Binding an exposed strand and the helix beside it

The surface covered by the binder in this example is a small, mixed patch: one edge strand, part of a neighbouring helix, and the loops close to them. The strand brings two acidic side chains and an exposed backbone, while the helix brings two small alanines beside a lysine. The target is the multi-ubiquitin domain-containing protein from Natronococcus, and the binder is an antibody Fv, made of a VH and a VL chain. Every structure and every binding outcome described here was computed from models, not measured, and should be read as a prediction.

Target sequence: MPQSVIVNGEEILVGENTTITVLRKAAGISDETIAFYQTDNDVVRLLQDDDVITEQVPEGATIEFHPGQIGLRSEDHSNDTRR

Starting antibody, VH and VL: VH: QVQLVQSGAEVKKPGSSVKVSCKASGGSLNQFDVSWVRQAPGQGLEWMGWIRPVTGTTNYAQKFQGRVIITADESSNTAYMELNSLKSEDTAVYYCAKLPFPRKVLGVIFTPSENNIWGQGTMVTVSS VL: DIVLTQTPLSLPVSLGDQASISCRSSQSLLNSDGNTYFHWYLQKPGQSPKLLIYKVSNRFSGVPDRFSGSGSGTDFTLKISRVEAEDLGVYFCSQVDESLRVTFGAGTKLELK

Co-folded model of the target and the binder:
């Protein structure tokens, strides 16, 4: 089933196998930016280009793309490599 | 916020061509489709076509098919509308705009945006 | 192409009046995805058009709640519950069809009596 996320202030629907790479191409977003979303606890989760959005990102989350780090160090000590 | 800034007014003779530019600032032109809409003096709005810069795809209104060429240049973040074989009836203000409509690209569905953006308009006068 | 017919073409009002503008399409605007991509714009003199209502009834950001849109299929209505001076101008309806082609109504001029 398609998942809703927010990108550049717009709601979009992504499919089951849509990666960050595909999202960048569809939305015209540079691969030189850093992709991330914030959890409900204000923890920043970085997203890799091969991450599948429906597997890694909650329904309705805002995915952001920035040229560099801006307040992105709010993660706790857990590393995780979610992928 | 993205803003669209258009080139200045032009005066043209019948039979010539005009190319109006539409530069985006505050965001990439690749993030949305750019429509061109014209308005003759005292008249309503007339959609001419759009370009999807991310794929280069265009869609033209039937009335303008064959006379209009809409392009986009990623390096300058600018869209262009060229109208050929000008007639006096082509005298109008020409707008570029992000209009609210759905689009699907690479299986990703973009719903109509709350964000609606129009350039300031470019007056093109066709007279001898 | 889908034709949108607005009525009336001119609507004289006094400030504080209710106003109602109709737009009728030549065919149903219900898309196969279940949505209706029908919109209202206001153009004030010397300005670009501005979106008021999108997808029939959703107010665009910053649009006062005295504006409301309704309708389905072929018949659509914009209502202003109490006209203010800044509401004067030309109102256009618009639609986006399944091929992503756009048409506009001819406009309704809201003006003082």
């Amino acid at each position: 089933m398609p998942q809703s996320v927010i990108v550049n202030g717009e709601e979009i629907l992504v499919g089951e196998n849509t990666t960050i790479t595909v999202l960048r191409k569809a939305a015209g977003i540079s691969d030189e930016t850093i992709a991330f979303y914030q959890t409900d606890n204000d923890v920043v989760r970085l997203l890799q280009d091969d991450d599948v959005i429906t597997e890694q990102v909650p329904e309705g989350a805002t995915i952001e793309f920035h040229p560099g780090q801006i307040g992105l160090r709010s993660e706790d000590h857990s590393n995780d490599t979610r992928r | 916020q993205v803003q669209l800034v258009q080139s200045g007014a032009e005066v043209k003779k019948p039979g010539s061509s005009v190319k109006v530019s539409c530069k985006a600032s505050g965001g990439s032109l690749n993030q949305f489709d750019v429509s061109w809409v014209r308005q003759a003096p005292g008249q309503g709005l007339e959609w001419m076509g759009w370009i999807r810069p991310v794929t280069g795809t265009t869609n033209y209104a039937q009335k303008f098919q064959g006379r209009v060429i809409i392009t986009a240049d990623e390096s300058s973040n600018t869209a262009y509308m060229e109208l050929n074989s000008l007639k006096s009836e082509d005298t109008a203000v020409y707008y570029c705009a992000k209009l609210p409509f759905p689009r699907k690209v690479l299986g990703v569905i973009f719903t109509p945006s709350e964000n609606n953006i129009w350039g300031q308009g470019t007056m093109v006068t066709v007279s001898s | 192409d889908i034709v949108l017919t607005q009525t009336p073409l001119s609507l004289p009002v006094s400030l504080g009046d209710q106003a109602s503008i109709s737009c009728r399409s030549s065919q149903s605007l219900l898309n196969s995805d279940g949505n209706t991509y029908f919109h209202w714009y206001l153009q004030k003199p010397g300005q670009s058009p501005k979106l008021l209502i999108y997808k029939v009834s959703n107010r665009f950001s910053g649009v006062p709640d005295r504006f409301s849109g309704s309708g389905s299929g072929t018949d659509f209505t914009l209502k202003i519950s109490r006209v203010e001076a800044e509401d004067l101008g030309v109102y256009f309806c618009s639609q986006v069809d399944e091929s992503l082609r756009v048409t506009f109504g001819a406009g309704t001029k809201l003006e003082l009596k």

Residues are numbered sequentially along each chain as shown, not by an antibody numbering scheme.

On the target, the strand runs through Glu10, Glu11, Ile12, Leu13 and Val14, and the helix contributes Val22, Leu23, Lys25, Ala26 and Ala27. In the starting model nearly all the contacts came from the third VH loop, CDR-H3. VH Ile109 and VH Thr111 paired through their backbones with target Leu13 and Glu11, as a neighbouring strand would, and the Thr111 side chain also hydrogen-bonded to the backbone of Glu11. VH Val105, Leu106, Val108 and Phe110 lay against the helix, chiefly at Ala26, with Val108 and Phe110 also reaching Ile12. VH Lys98 formed a salt bridge with Glu10, VH Ser113 also met Glu10, and VH Asn30, in CDR-H1, rested on Gly28. This design was the first reference, and each step below was compared with the reference of the moment.

The first step was VH Q31T + I109L. VH Gln31, in CDR-H1, grazed target Asn8, Ala27, Gly28 and Ile29. VH Ile109, in CDR-H3, paired with Leu13 through its backbone and packed against it. The predicted consequence of Q31T + I109L was weakened binding, so the reference stayed as it was. The model did not place the new side chains reliably, so their contacts cannot be read. Leucine carries its bulk differently from isoleucine and may have suited Leu13 less well, though Q31T could equally be responsible.

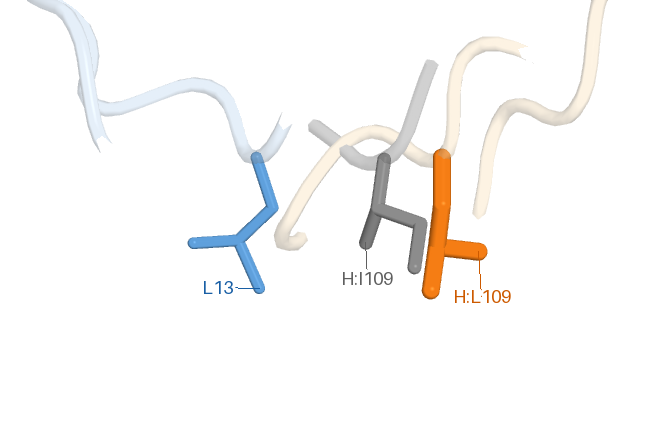
VH I109L beside target Leu13, with the old side chain in gray, the new one in orange and the target residue in blue. In every panel, a dashed line is a polar contact in that particular model; the text follows the consensus of the predictions, so the two can differ.

The next step was VH S28D + G107F. VH Ser28, in CDR-H1, lightly touched target Gly28, and VH Gly107, in CDR-H3, came near Leu13 and Gly15. The predicted binding call for S28D + G107F was weakened relative to the reference, which was kept. Neither new residue had a dependable position in the model. A likely reason is size: phenylalanine puts a large ring where glycine had no side chain at all. The pair was not separated, however.

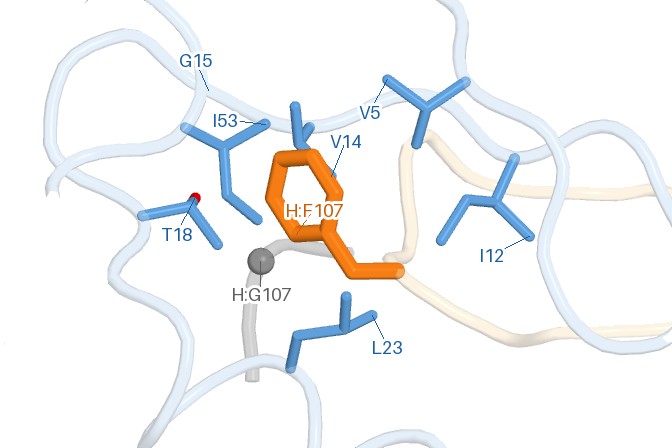
VH G107F laid onto the earlier design's pose, near target Leu23, Ile12, Val14 and Gly15.

The step after that was VH L106F + VL L100P. VH Leu106, in CDR-H3, packed on target Lys25 and Ala26. VL Leu100, in CDR-L3, had no lasting contact with the target. The annotation for VH L106F + VL L100P was affinity-enhancing, as a prediction, and both edits were carried into the new reference. VH Phe106 rested on the same two residues, Lys25 and Ala26, and VL Pro100 still made no lasting contact. The larger nonpolar ring may have covered the helix better, but the share owed to the VL edit is unknown.

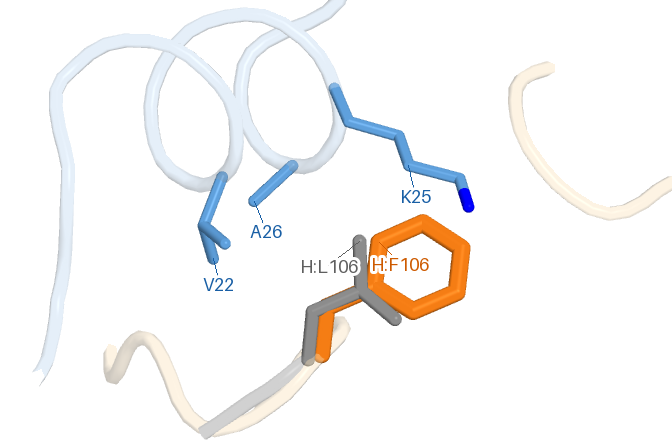
VH L106F against target Val22, Lys25 and Ala26.

Next came VH F101Y + P112A, both in CDR-H3. Neither VH Phe101 nor VH Pro112 had a lasting contact with the target. The call on F101Y + P112A was far better, again by prediction, and both edits joined the reference. VH Ala112 now made a backbone hydrogen bond to Glu10 and packed on it, while Tyr101 still touched nothing steadily. Elsewhere, Phe110 gained packing on Glu10 and Thr111 on Leu13, whereas the Lys98 salt bridge and the packing of Ser113 on Glu10 were lost. Alanine is small and less rigid than proline, which may have let this end of the loop settle closer to the strand.

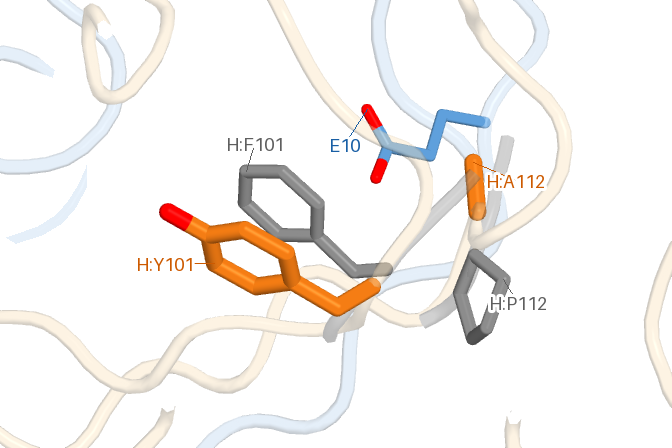
VH P112A and F101Y near target Glu10.

The following step was VH K98R + V105I. VH Lys98, having lost its salt bridge, had no steady partner on the target, and VH Val105 packed on Ala26. The K98R + V105I variant was predicted to be a stronger binder than the reference, and both edits were carried forward. Arg98 still had no steady partner, and Ile105 packed on Ala26 as valine had. Isoleucine is slightly larger and just as nonpolar, so it may have filled the space beside Ala26 more fully. The contacts alone do not settle which edit mattered.

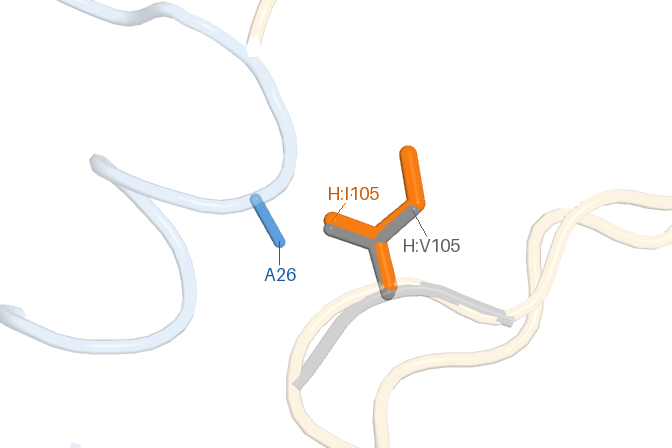
VH V105I packed near target Ala26.

The next step was VH V108G + T111N. VH Val108 packed on target Ile12 and Ala26, bridging strand and helix. VH Thr111 held the strand in several ways: backbone hydrogen bonds to Glu10 and Glu11, a side-chain hydrogen bond to the backbone of Glu11, and packing on Glu11 and Leu13. The predicted consequence of V108G + T111N was severely weakened binding, and the reference stood. The model gave neither residue a trustworthy placement. Glycine has no side chain to fill the nonpolar space between Ile12 and Ala26, which may explain part of the loss.

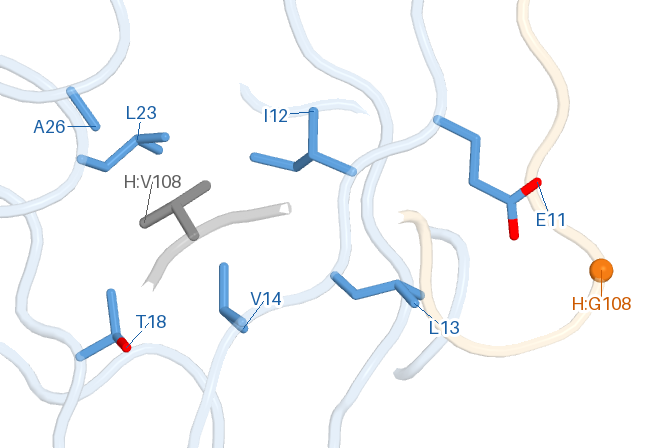
VH V108G laid onto the earlier design's pose, near target Ile12, Leu13 and Ala26.

The step that followed was VH V54S + T111V. VH Val54, in CDR-H2, skimmed target Lys25, Ala26, Ala27 and Gly28, and Thr111 made the strand contacts just described. The binding call, a computed one, was far weaker than the reference, which was retained. Here the new contacts could be read. Ser54 gained a side-chain hydrogen bond to the backbone of Ala26. Val111 kept its backbone pairing with Glu11 and its packing on Glu11 and Leu13, but the other hydrogen bonds of Thr111 disappeared, as did the backbone bond from Ala112 to Glu10. Valine is close to threonine in size but has no hydroxyl, so lost polarity is the likelier cause.

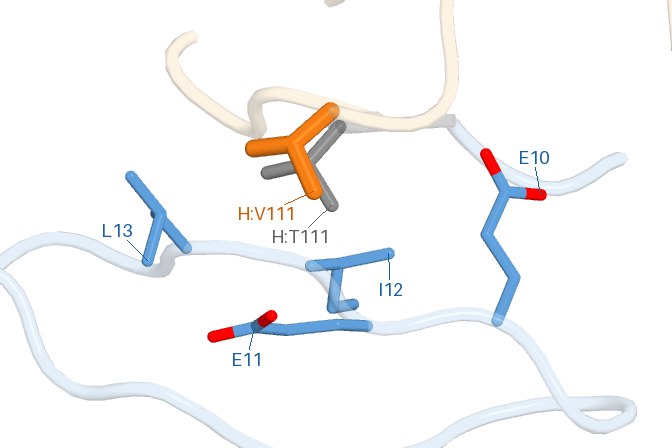
VH T111V along the target strand, with Glu10, Glu11, Ile12 and Leu13.

Another step was VH F106T + F110V. Phe106 packed on target Lys25 and Ala26, and Phe110 on Glu10, Ile12, Ala26 and Ala27. The annotation for F106T + F110V was strongly affinity-reducing, as predicted from the model, and neither edit was kept. No reliable contacts could be assigned to the replacements. Both rings gave way to much smaller side chains, so a loss of nonpolar cover is a reasonable inference, with no way to divide it between the two.

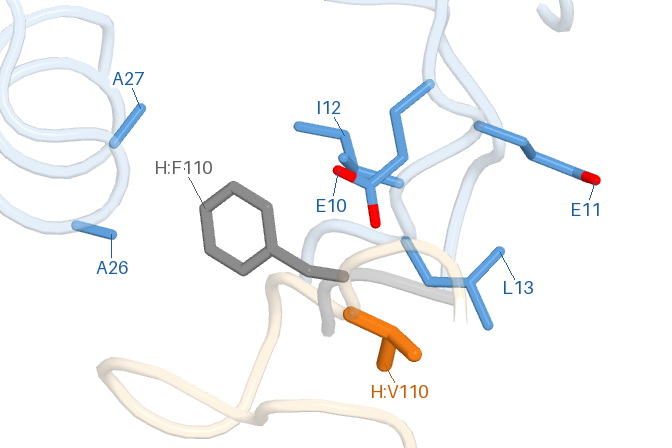
VH F110V laid onto the earlier design's pose, near target Glu10, Ile12, Ala26 and Ala27.

Then came VH V108S + F110A. Val108 lay against target Ile12 and Ala26, and Phe110 covered those two together with Glu10 and Ala27. The predicted call on V108S + F110A was far worse, and the reference was unchanged. Neither new side chain was positioned with any certainty. Serine is polar and alanine is small, so the nonpolar contact at Ile12 and Ala26 was probably reduced from both positions.

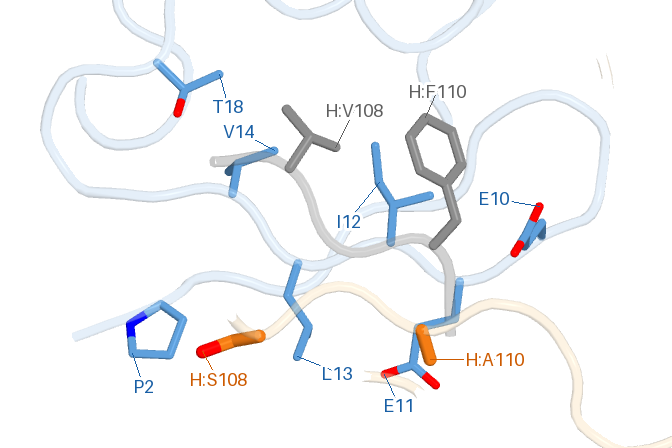
VH V108S and F110A laid onto the earlier design's pose, near target Glu10, Ile12, Leu13 and Val14.

The next step was VH V54E + T111R. Val54 brushed target residues Lys25 to Gly28, and Thr111 held Glu10, Glu11 and Leu13. The V54E + T111R variant was predicted to be a much weaker binder than the reference, which remained in place. This is instructive, because glutamate near Lys25 and arginine near two glutamates look favourable by charge alone. The model offered no dependable contacts to explain the result. Arginine's far greater size, where threonine sat close to the strand, is one possibility.

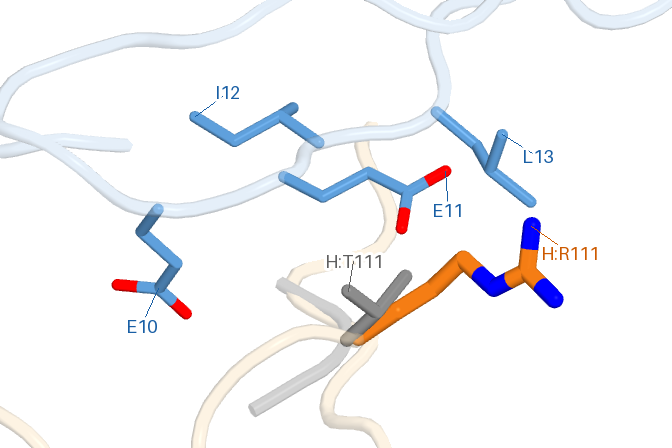
VH T111R beside target Glu10, Glu11, Ile12 and Leu13.

The step after it was VH R103P + T111I. Arg103, in CDR-H3, made only slight contact with target Glu10, while Thr111 made its usual set of strand contacts. The expected consequence of R103P + T111I was greatly weakened binding, and the reference was kept. The new residues could not be located reliably. Isoleucine, like valine, lacks the hydroxyl that threonine used on the backbone of Glu11, which may account for some of the loss. The removal of a positive charge near Glu10 was not tested separately.

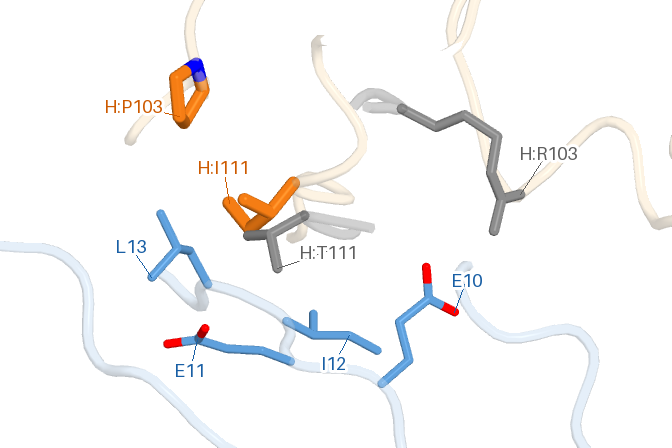
VH T111I and R103P near target Glu10, Glu11, Ile12 and Leu13.

Next was VH R103N + F106Y. Arg103 lightly met target Glu10, and Phe106 packed on Lys25 and Ala26. The computed binding call for R103N + F106Y was much weakened relative to the reference, so neither edit was adopted. Their contacts were not resolved with confidence. Tyrosine keeps the aromatic ring but adds a polar hydroxyl, which may sit poorly in a nonpolar contact. The lost charge at 103 is an equally open explanation.

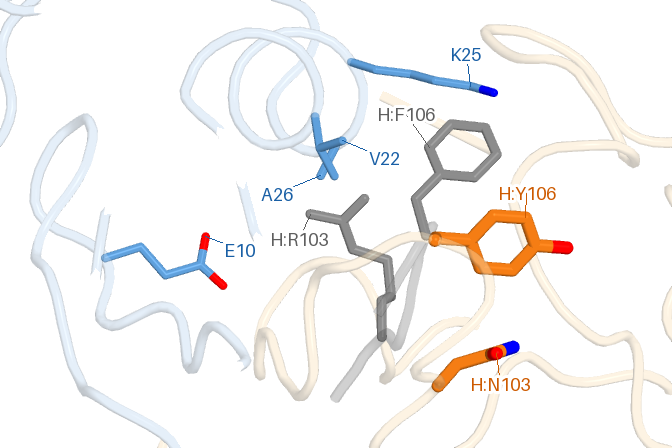
VH F106Y and R103N near target Glu10, Lys25 and Ala26.

The following step was VH I105V + F110G. Ile105 packed on target Ala26, and Phe110 spanned Glu10, Ile12, Ala26 and Ala27. I105V restored the residue of the starting design. The annotation for I105V + F110G was markedly affinity-reducing, as a prediction, and the reference stood. Neither replacement had a trustworthy position. Glycine removes the whole aromatic side chain, probably the greater change of the two, although the pair was tested only together.

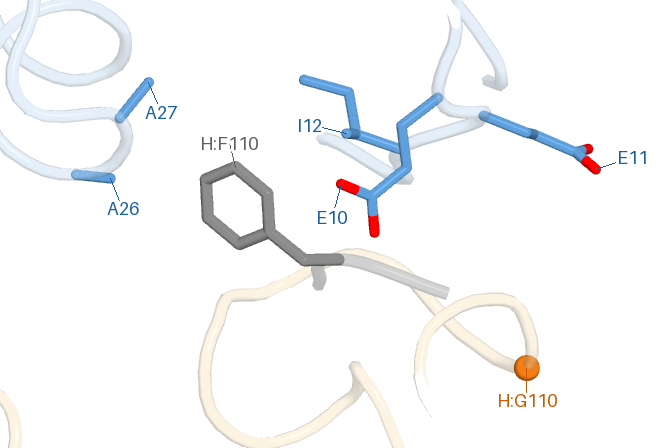
VH F110G laid onto the earlier design's pose, near target Glu10, Ile12, Ala26 and Ala27.

Another step was VH V54Y + A112Y. Val54 skimmed target Lys25, Ala26, Ala27 and Gly28, and Ala112 held Glu10 by packing and a backbone hydrogen bond. The model's call on V54Y + A112Y was far worse, and the reference did not change. Yet some contacts were gained: Tyr54 packed on Lys25, and Arg98 and Arg103 both formed salt bridges with Glu10. Against that, Tyr112 only grazed Glu11, Ile109 lost its packing on Leu13, and Thr111 lost its backbone hydrogen bond to Glu10. Tyrosine's bulk at 112 may have disturbed the strand pairing, at a cost the new salt bridges did not repay.

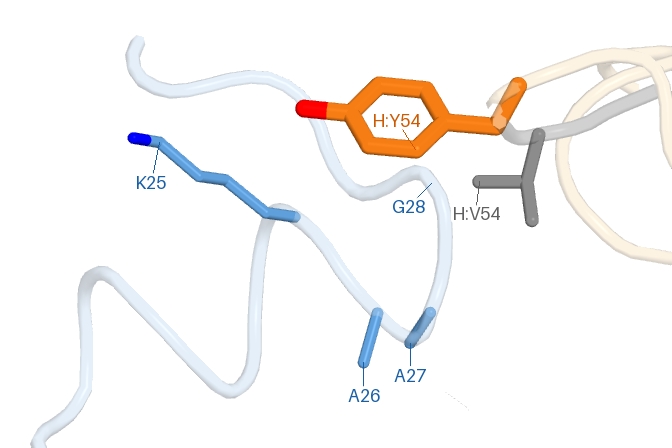
VH V54Y beside target Lys25, Ala26, Ala27 and Gly28.

The next step was VH F106N + V108T. Phe106 packed on target Lys25 and Ala26, and Val108 on Ile12 and Ala26. The F106N + V108T variant was predicted to be a far weaker binder than the reference, which was kept. The new contacts could not be established. Both edits put polar groups where nonpolar side chains had met Ala26, a plausible cause. Threonine is close to valine in size, so if V108T contributed, polarity is the likelier reason.

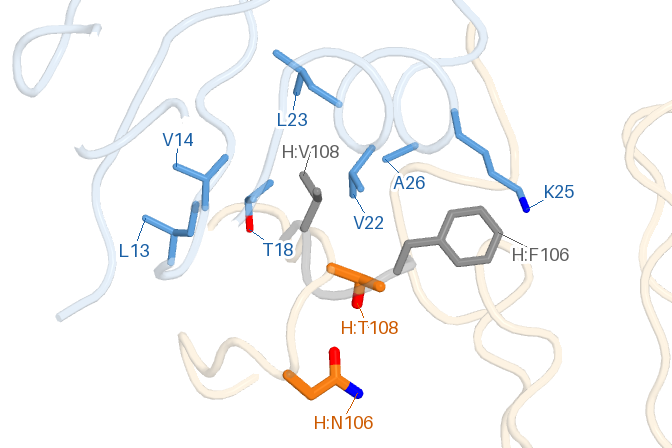
VH V108T and F106N near target Leu13, Leu23, Lys25 and Ala26.

The step that came next was VH V54S + F110Y. Val54 lightly touched target residues Lys25 to Gly28, and Phe110 packed on Glu10, Ile12, Ala26 and Ala27. The predicted consequence of V54S + F110Y was severely weakened binding, and the reference was left as it stood. Neither side chain was placed dependably. Tyrosine differs from phenylalanine only by its hydroxyl, so added polarity or slight extra size at this nonpolar contact may be to blame, unless V54S was.

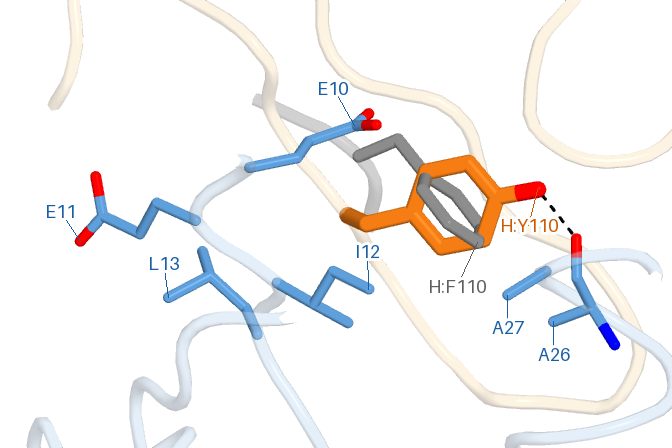
VH F110Y near target Glu10, Ile12, Ala26 and Ala27.

The best design of the series was therefore the reference formed by K98R + V105I. It carries VH K98R, F101Y, V105I, L106F and P112A, with VL L100P, and is predicted to bind far better than the starting antibody.

Best design, VH and VL: VH: QVQLVQSGAEVKKPGSSVKVSCKASGGSLNQFDVSWVRQAPGQGLEWMGWIRPVTGTTNYAQKFQGRVIITADESSNTAYMELNSLKSEDTAVYYCARLPYPRKIFGVIFTASENNIWGQGTMVTVSS VL: DIVLTQTPLSLPVSLGDQASISCRSSQSLLNSDGNTYFHWYLQKPGQSPKLLIYKVSNRFSGVPDRFSGSGSGTDFTLKISRVEAEDLGVYFCSQVDESPRVTFGAGTKLELK

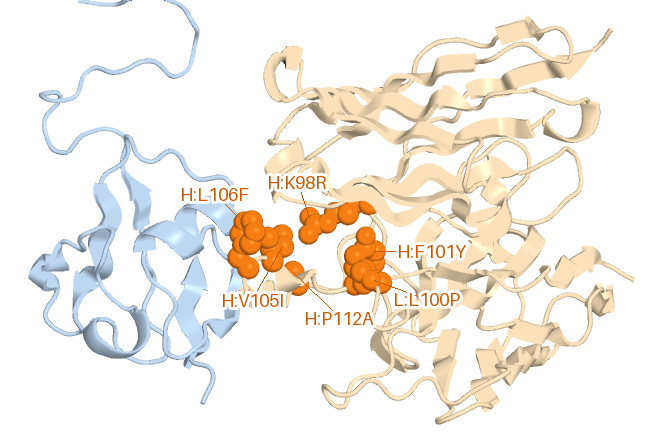
The whole complex, with the target in pale blue, the binder in pale orange and the side chains that differ from the start as orange spheres.

What the predictions favor for this target is a CDR-H3 that pairs with the strand and lays nonpolar side chains on the helix. Because every step joined two edits, each lesson about a single position is provisional. At VH 106 and 110, phenylalanine is favored over Ile12, Lys25 and the alanines; smaller or more polar replacements, tyrosine included, all appeared in much weaker pairs. At VH 108, valine suits the space between Ile12 and Ala26, and glycine, serine and threonine did not hold up. At VH 105, isoleucine is modestly preferred beside Ala26.

Along the strand, VH 111 seems to want threonine, compact and with a hydroxyl: asparagine, valine, isoleucine and arginine all accompanied large predicted losses. VH 112 favors small alanine beside Glu10 over proline or tyrosine, and VH 109 favors isoleucine against Leu13, on the evidence of one pair. At VH 54 and 103, keeping valine and arginine is the cautious choice, since their replacements were never tested alone. Charge deserves care too: the best design has no steady salt bridge to Glu10, and a variant that gained two was still predicted to be far weaker. The advice, then, is to protect the backbone pairing and the nonpolar cover first, and to avoid bulk at 112, polar groups at 106, 108 and 110, and the loss of threonine at 111.